# A minibinder against a menaquinone-pathway hydrolase

The target was 1,4-dihydroxy-2-naphthoyl-CoA hydrolase from Actinomycetota, an enzyme of menaquinone biosynthesis. Its site combined an exposed strand, a hydrophobic helix face and the loop beyond that helix. All structures and effects described here are model predictions, untested by experiment.

Target sequence: MLRTAGTLVERMGIELVEAAPERLVATMPVAGNTQPYGLLHGGASVVLAETLGSVGAALHAGPDRVAVGVDVNATHHRAVREGTVTGTAEPLHLGRTTASYQVVVTDEAGRRVCTARITSQLRDAPPR

Starting binder, 63 residues: DRNREMLLRASAAILISQAAFRGDTKLEARLKRIYASPDFEEEMERAIRELEEENGGPVVVFQ

Folding the sequences together gives this model.
């Protein structure tokens, strides 16, 4: 039976609110995604960023190719204790064989929380 | 509008990729046909509902 990527994204409360190859936006609550001291877990920011980069790469690839994540780089700038963070993805490169997105995660005041680069490789869909 | 269509297209691309990885050629072909359809939004929304009924829960949730 089909079981999709909604498991982790759904558990983390990630909601994709804008999607286009040139720009994607998603939100994620801090609650439920915290490290032991109650701050947003840096890994949660990475999952948000990778989700956005993967969706962008999939849109660029279209129905006849698959996008496979091959690199994630992230730098964490600021702690967040509560509220909602927003990830905004914009392309760095949309090519035939690779797609690369920069994702910036911001807090509710618009302050930069995390900067990430997500790179995917585009491959022809396997015949089986 | 355009945002809703693009969210559905992202869902379709992900589902097509998953079907291809799994070797589910009937679903892959169906979704590719829907992707190319002039009635994409209606057909894709229907396909998602049917898949969710079969799955017993969400398959791809973008809102």
């Amino acid at each position: 039976m089909l079981r999709t990527a909604g498991t982790l994204v759904e558990r983390m409360g990630i909601e994709l609110v804008e999607a286009a190859p040139e720009r994607l936006v998603a939100t994620m609550p801090v609650a439920g995604n915290t490290q032991p001291y109650g701050l947003l877990h840096g890994g949660a920011s990475v999952v948000l960023a990778e989700t956005l980069g993967s969706v962008g790469a999939a849109l660029h690839a279209g129905p006849d190719r698959v996008a496979v994540g091959v690199d994630v780089n992230a730098t964490h700038h600021r702690a967040v204790r509560e509220g909602t963070v927003t990830g905004t993805a914009e392309p760095l490169h949309l090519g035939r064989t690779t797609a690369s997105y920069q994702v910036v995660v911001t807090d509710e005041a618009g302050r930069r929380v995390c900067t990430a680069r997500i790179t995917s490789q585009l491959r022809d869909a396997p015949p089986r | 509008d355009r945002n809703r269509e693009m969210l559905l297209r992202a869902s379709a691309a992900i589902l097509i990729s998953q079907a291809a990885f799994r070797g589910d050629t009937k679903l892959e072909a169906r979704l590719k046909r829907i992707y190319a359809s002039p009635d994409f939004e209606e057909e894709m929304e229907r396909a998602i509902r049917e898949l969710e009924e079969e799955n017993g829960g969400p398959v791809v949730v973008f809102q």

Initially, the binder's helix 1 crossed the target's Leu16, Ala19, Ala58 and Leu59, helix 2 met the target's Pro63 and Asp64, and the C-terminal loop touched the target's Leu16 and Val55. This design was the first lead. Below, residues belong to the binder unless assigned to the target.

## Helix 1 and the C-terminal loop

The first mutant had leucine in place of Met6, tyrosine in place of Lys32 and tyrosine in place of Phe62, and was predicted to bind worse. It could not be placed reliably on the target. All three original residues made contacts, including Lys32's salt bridge to target Asp64, so any change could have been responsible.

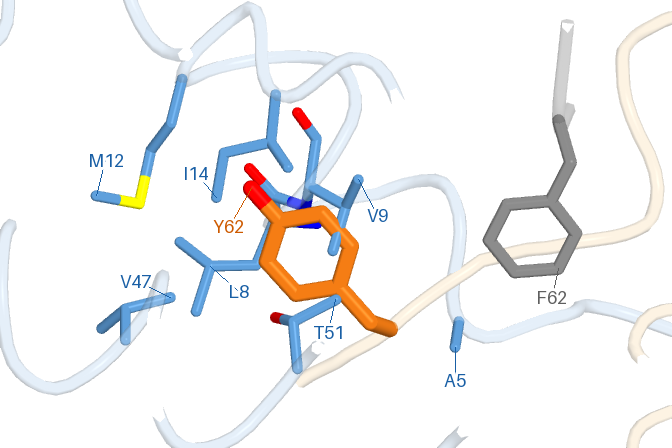
Tyrosine in place of Phe62, overlaid on the earlier pose near target Val9, Ile14 and Thr51, with the old side chain gray, the new orange and the target blue. Dashes in these pictures mark polar contacts in a single prediction; the text counts only contacts that most of the models share.

With lysine in place of Met6, proline in place of Arg9 and glycine in place of Arg22, predicted affinity was far lower. No dependable pose emerged. Lysine probably suited Met6's nonpolar patch (target Ala19, Pro21 and Leu59) poorly, and proline and glycine both tend to destabilize helices.

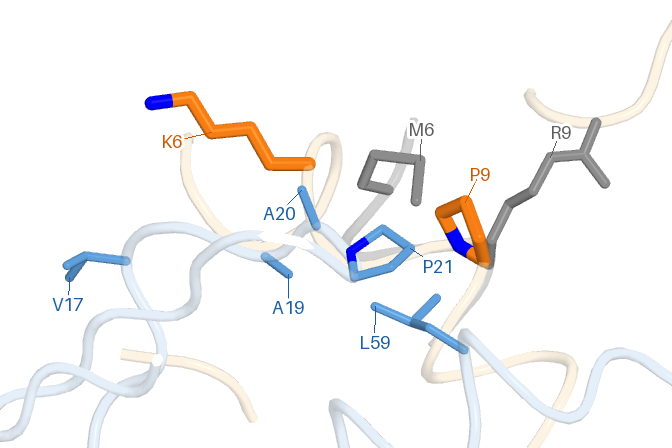
Lys6 and Pro9, overlaid on the earlier pose near target Ala19, Pro21 and Leu59.

Aspartate in place of both Glu28 and Pro58, with histidine in place of Phe62, made the modelled interface deteriorate. Asp28 gained a salt bridge to target Arg128, but His62 lost the phenyl ring's packing against target Leu16 and Val55, and Met6 left target Pro21. The lost hydrophobic contact may have outweighed the new ion pair.

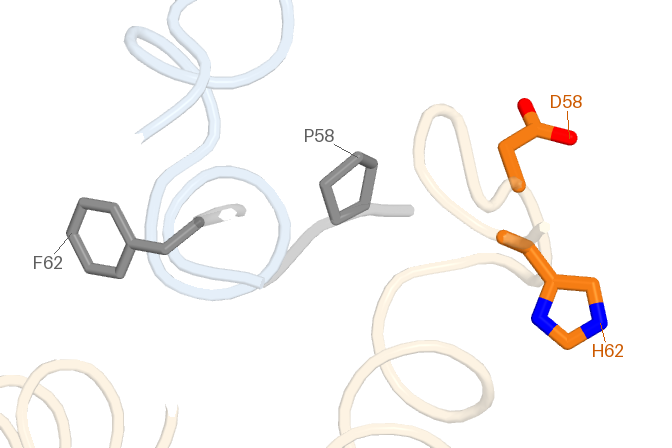
His62 and Asp58, with the old binder overlaid on the new pose and no target residue close enough to draw.

Leucine in place of Met6, lysine in place of Thr25 and phenylalanine in place of Val60 were predicted to diminish binding. The pose was uncertain. Of the residues replaced, only Met6 had made substantial contact, which cast suspicion on the branched leucine without proving it responsible.

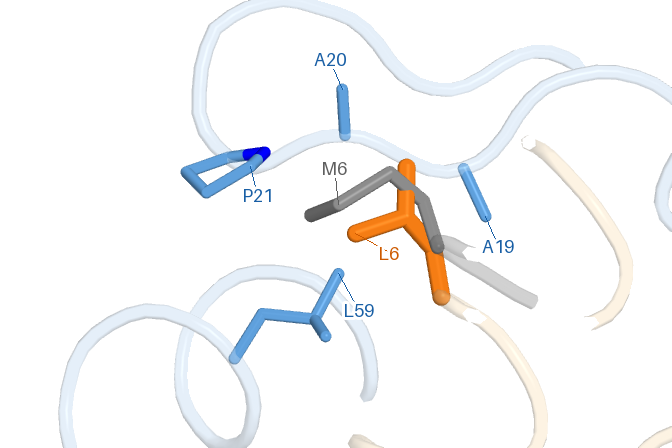
Leucine in place of Met6, beside target Ala19, Pro21 and Leu59.

Next came arginine in place of Ala20, tryptophan in place of Val60 and proline in place of Val61, and the modelled interface improved. The old residues had hardly reached the target. Arg20 now hydrogen-bonded to the backbone of target Pro63 and lay against target Val66 and Ala125. Trp60 covered target Val9, Thr51 and Val55 and hydrogen-bonded to the backbone of target Ile14, while Pro61 rested on target Leu16. The larger side chains apparently reached unused surface, though their shares could not be separated. This mutant became the current lead.

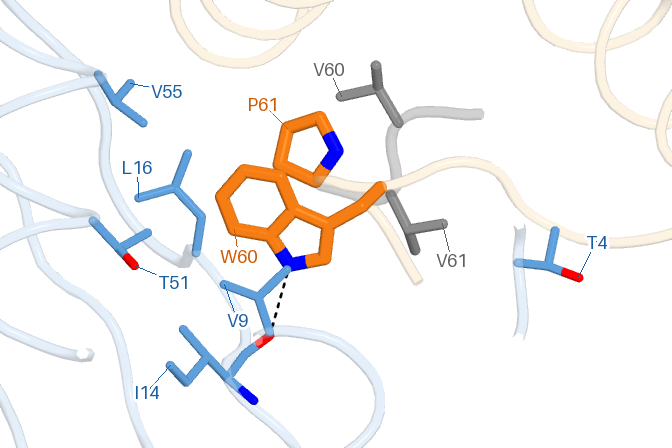
Trp60 and Pro61 among target Val9, Ile14, Leu16, Thr51 and Val55.

## The face and flanks of helix 1

Predicted affinity dropped sharply with isoleucine in place of Ala10, arginine in place of Lys32 and leucine in place of Gln63. No convincing complex formed. Ala10 had sat against target Leu59, perhaps too closely to accommodate isoleucine, while Lys32 and Gln63 had contacted target Asp64 and Glu10, respectively.

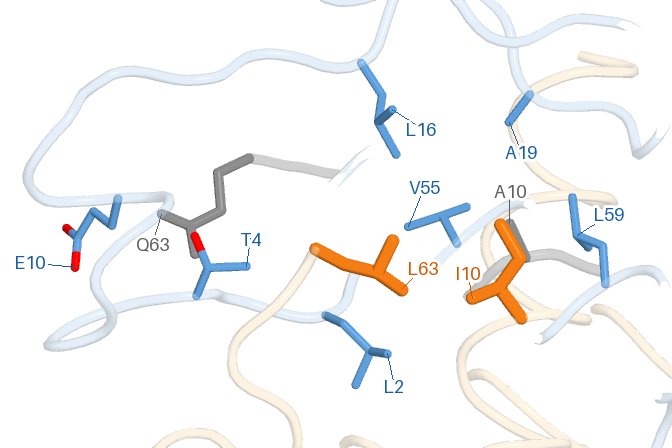
Ile10 and Leu63, with target residues including Glu10, Val55 and Leu59.

A mutant with phenylalanine in place of Leu7, arginine in place of Ala13 and valine in place of Gly57 was predicted to bind far worse. Its position was unresolved. Leu7 had lain along target Leu16 to Ala19, and Ala13 against target Ala58, so either larger replacement might have fitted badly.

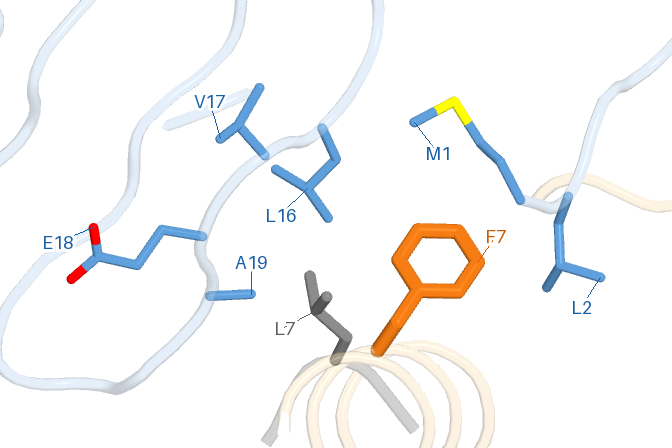
Phenylalanine in place of Leu7, beside target Leu16 to Ala19.

The modelled interface deteriorated with leucine in place of Arg2, asparagine in place of Arg20 and lysine in place of Arg22. Positions 2 and 22 had little contact before or after. The shorter Asn20 still touched target Val66 but lost target Ala125 and the backbone hydrogen bond, suggesting that arginine's reach mattered. Lys32's salt bridge also disappeared.

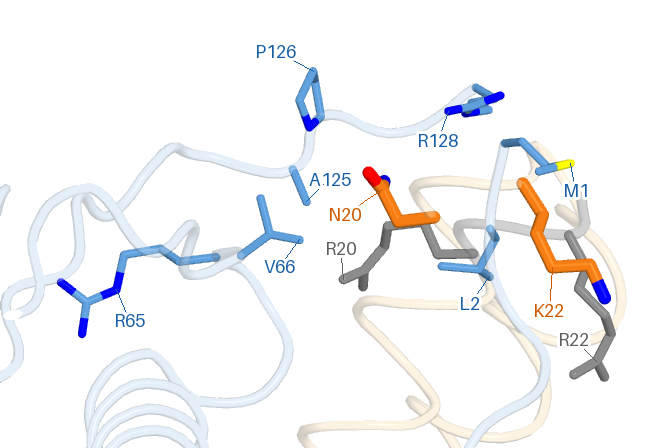
Asn20 and Lys22, with target residues including Met1, Leu2, Val66 and Ala125.

Phenylalanine in place of Met6, alanine in place of Arg20 and aspartate in place of Thr25 gave a lower predicted affinity. Phe6 added target Pro21 to methionine's contacts, and Asp25 paired with target Arg128. However, Ala20 surrendered arginine's hydrogen bond and packing, the binder shifted, and Trp60 left target Val9. Shortening residue 20 was again a plausible cause.

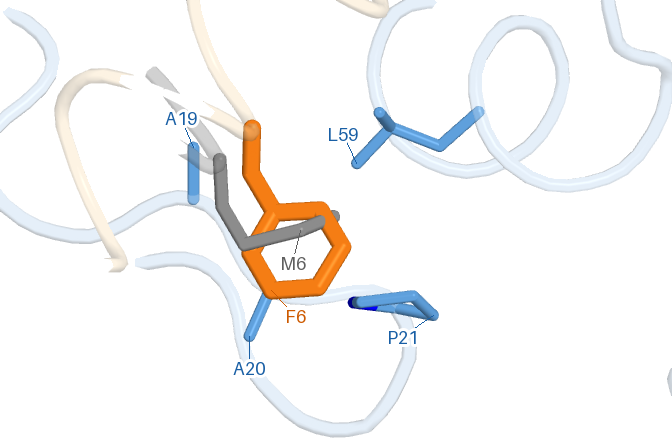
Phenylalanine in place of Met6, beside target Ala19, Ala20, Pro21 and Leu59.

## The chain end and the target's strand

Aspartate in place of Ala13, lysine in place of Arg22 and tyrosine in place of Gln63 were predicted to diminish binding greatly. The model found no secure pose. A carboxylate against target Ala58 would be costly to desolvate, although Gln63's contact with target Glu10 was also at stake.

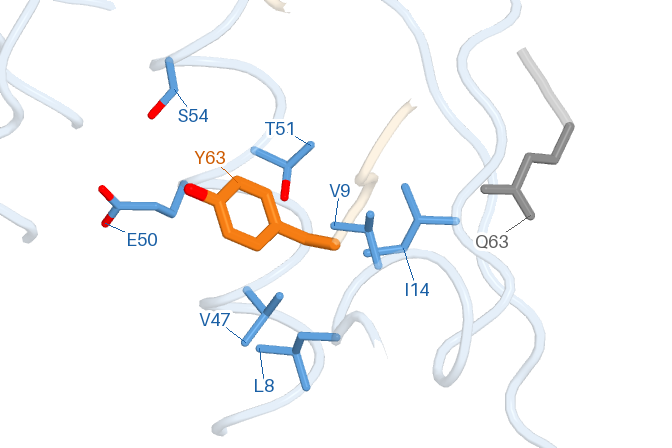
Tyr63, overlaid on the earlier pose near target Val9, Ile14, Glu50 and Thr51.

With methionine in place of Arg22, aspartate in place of Glu52 and asparagine in place of Gln63, the mutant was predicted to bind much worse. It had no reliable placement. Only Gln63 had made appreciable contact, with target Glu10, and that hardly explained so large an effect.

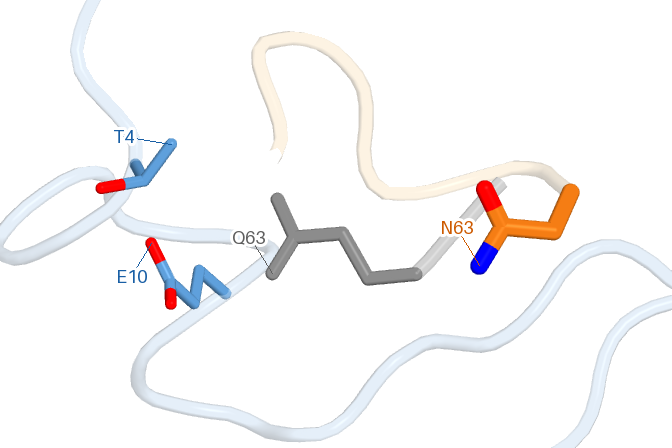
Asn63, overlaid on the earlier pose near target Thr4 and Glu10.

Predicted affinity was lower for isoleucine in place of Leu7, aspartate in place of Gln18 and phenylalanine in place of Tyr35. Phe35 kept its contact with target Pro63, and residue 18 remained marginal. Ile7 held only target Leu16, losing the next stretch of strand, perhaps because it branches closer to the backbone. Trp60 also exchanged target Val9 for target Leu2.

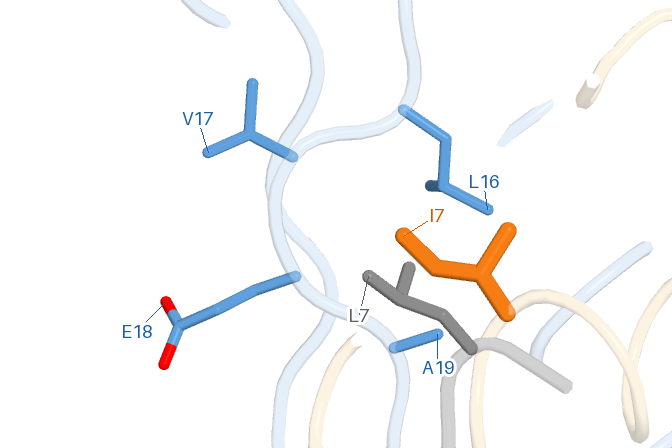
Isoleucine in place of Leu7, beside target Leu16 to Ala19.

The modelled interface deteriorated markedly with isoleucine in place of Met6, serine in place of Ile16 and lysine in place of Asn55. No trustworthy pose remained. Isoleucine may have fitted Met6's patch poorly, and serine offered little to replace Ile16's nonpolar contact with target Pro63.

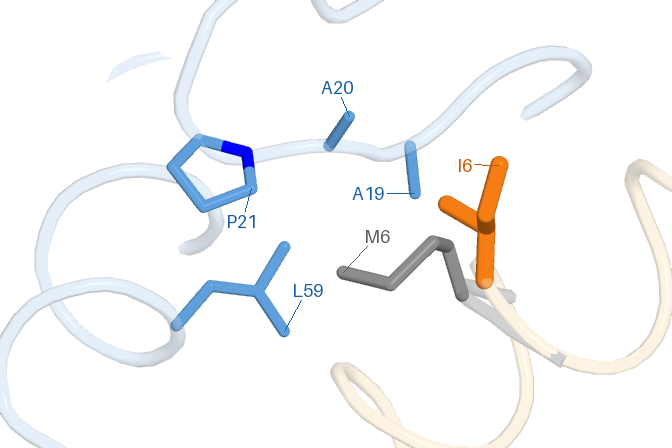
Ile6, overlaid on the earlier pose near target Ala19, Pro21 and Leu59.

## From the target's strand to its Pro63 loop

Phenylalanine in place of Met6, lysine in place of Leu7 and arginine in place of Ala36 were predicted to boost binding. Phe6 exchanged target Leu59 for target Pro21, keeping target Ala19 and Ala20. Lys7 covered less strand than leucine but packed against target Leu16 and hydrogen-bonded to its backbone. Arg36 formed a salt bridge with target Asp64, where alanine had made no contact. Phe6 had earlier accompanied a loss, so the new polar contacts or the retained Arg20 may have made the difference. All three mutations entered the current lead.

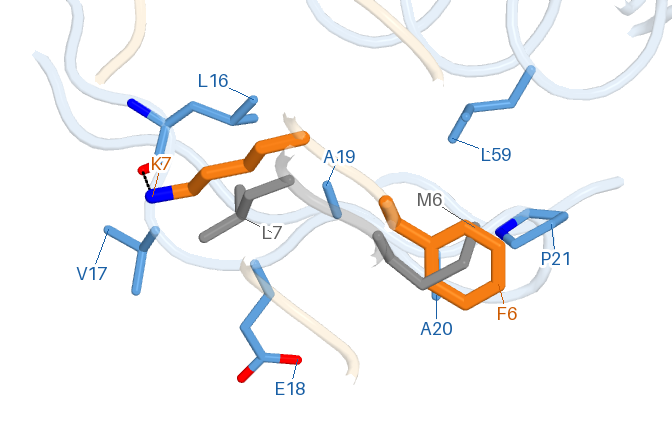
Phe6 and Lys7 beside target Leu16 to Pro21 and Leu59.

The mutant with leucine in place of Ala13, valine in place of Phe62 and arginine in place of Gln63 had higher predicted affinity. Whereas alanine had touched only target Ala58, Leu13 also reached target Leu59, Gly62 and Pro63, although Ala10 and Ile16 lost their contacts there. Val62 gave up extensive packing, but Trp60 regained target Val9 and hydrogen-bonded to the backbone of target Ile14. Arg63 made no lasting contact. Better filling of the nonpolar helix end seemed the likeliest benefit, and this became the current lead.

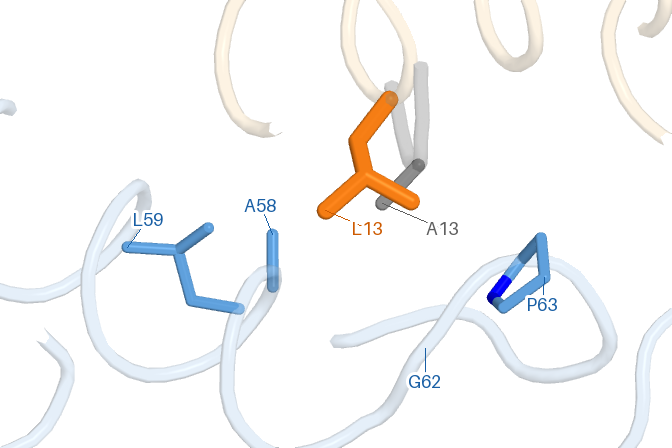
Leucine in place of Ala13, beside target Ala58, Leu59, Gly62 and Pro63.

Arginine in place of Leu13, aspartate in place of Glu28 and arginine in place of Lys32 left predicted affinity far lower. Arg13 hydrogen-bonded to the backbone of target Gly62 and Arg65 but lost target Leu59. Arg32 kept the salt bridge while losing target Pro63, and residue 28 stayed peripheral. The hydrogen bonds probably failed to repay the lost packing and the cost of confining a charge.

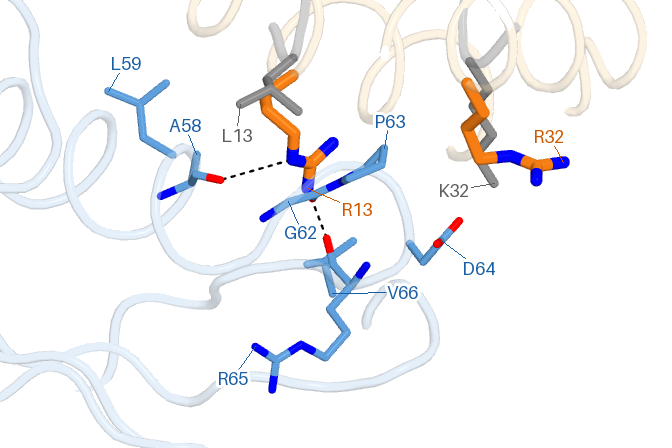
Arg13 and Arg32 beside target Ala58, Leu59 and Gly62 to Val66.

## What the target wants from a binder

The best design carried Phe6, Lys7, Leu13, Arg20, Arg36, Trp60, Pro61, Val62 and Arg63. It had a confidently modelled interface and was predicted to bind far better than the start.

Final binder: DRNREFKLRASALILISQARFRGDTKLEARLKRIYRSPDFEEEMERAIRELEEENGGPVWPVR

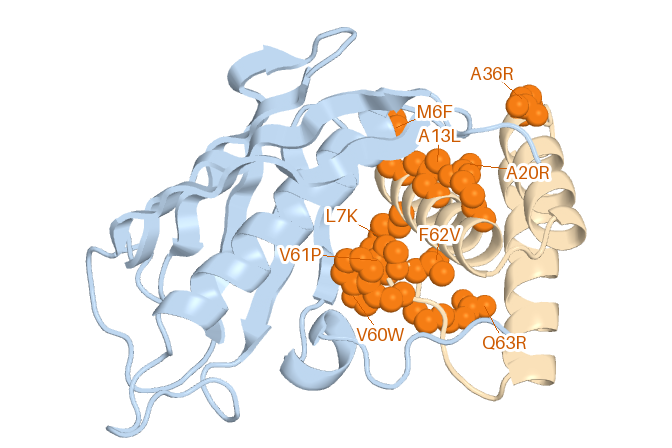
The final complex, with the target pale blue, the binder pale orange and the mutated side chains as orange spheres.

The predictions favored nonpolar anchors: phenylalanine at 6 over target Ala19 to Pro21, leucine at 13 against target Ala58 and Leu59, and tryptophan at 60 on target Val9, Thr51 and Val55, with Pro61 on target Leu16. Around these, they favored polar side chains able to reach a partner: Asn3 and Lys7 for the target's strand backbone, Arg20 for the backbone of target Pro63, and Lys32 and Arg36 for target Asp64. In the final setting, position 62 needed no ring.

The predictions disfavored a charge at 13, a short residue at 20, leucine, isoleucine or lysine at 6, replacements for Lys32, and helix-breaking residues in helix 1. Because every mutant combined several mutations, these preferences remain inferences.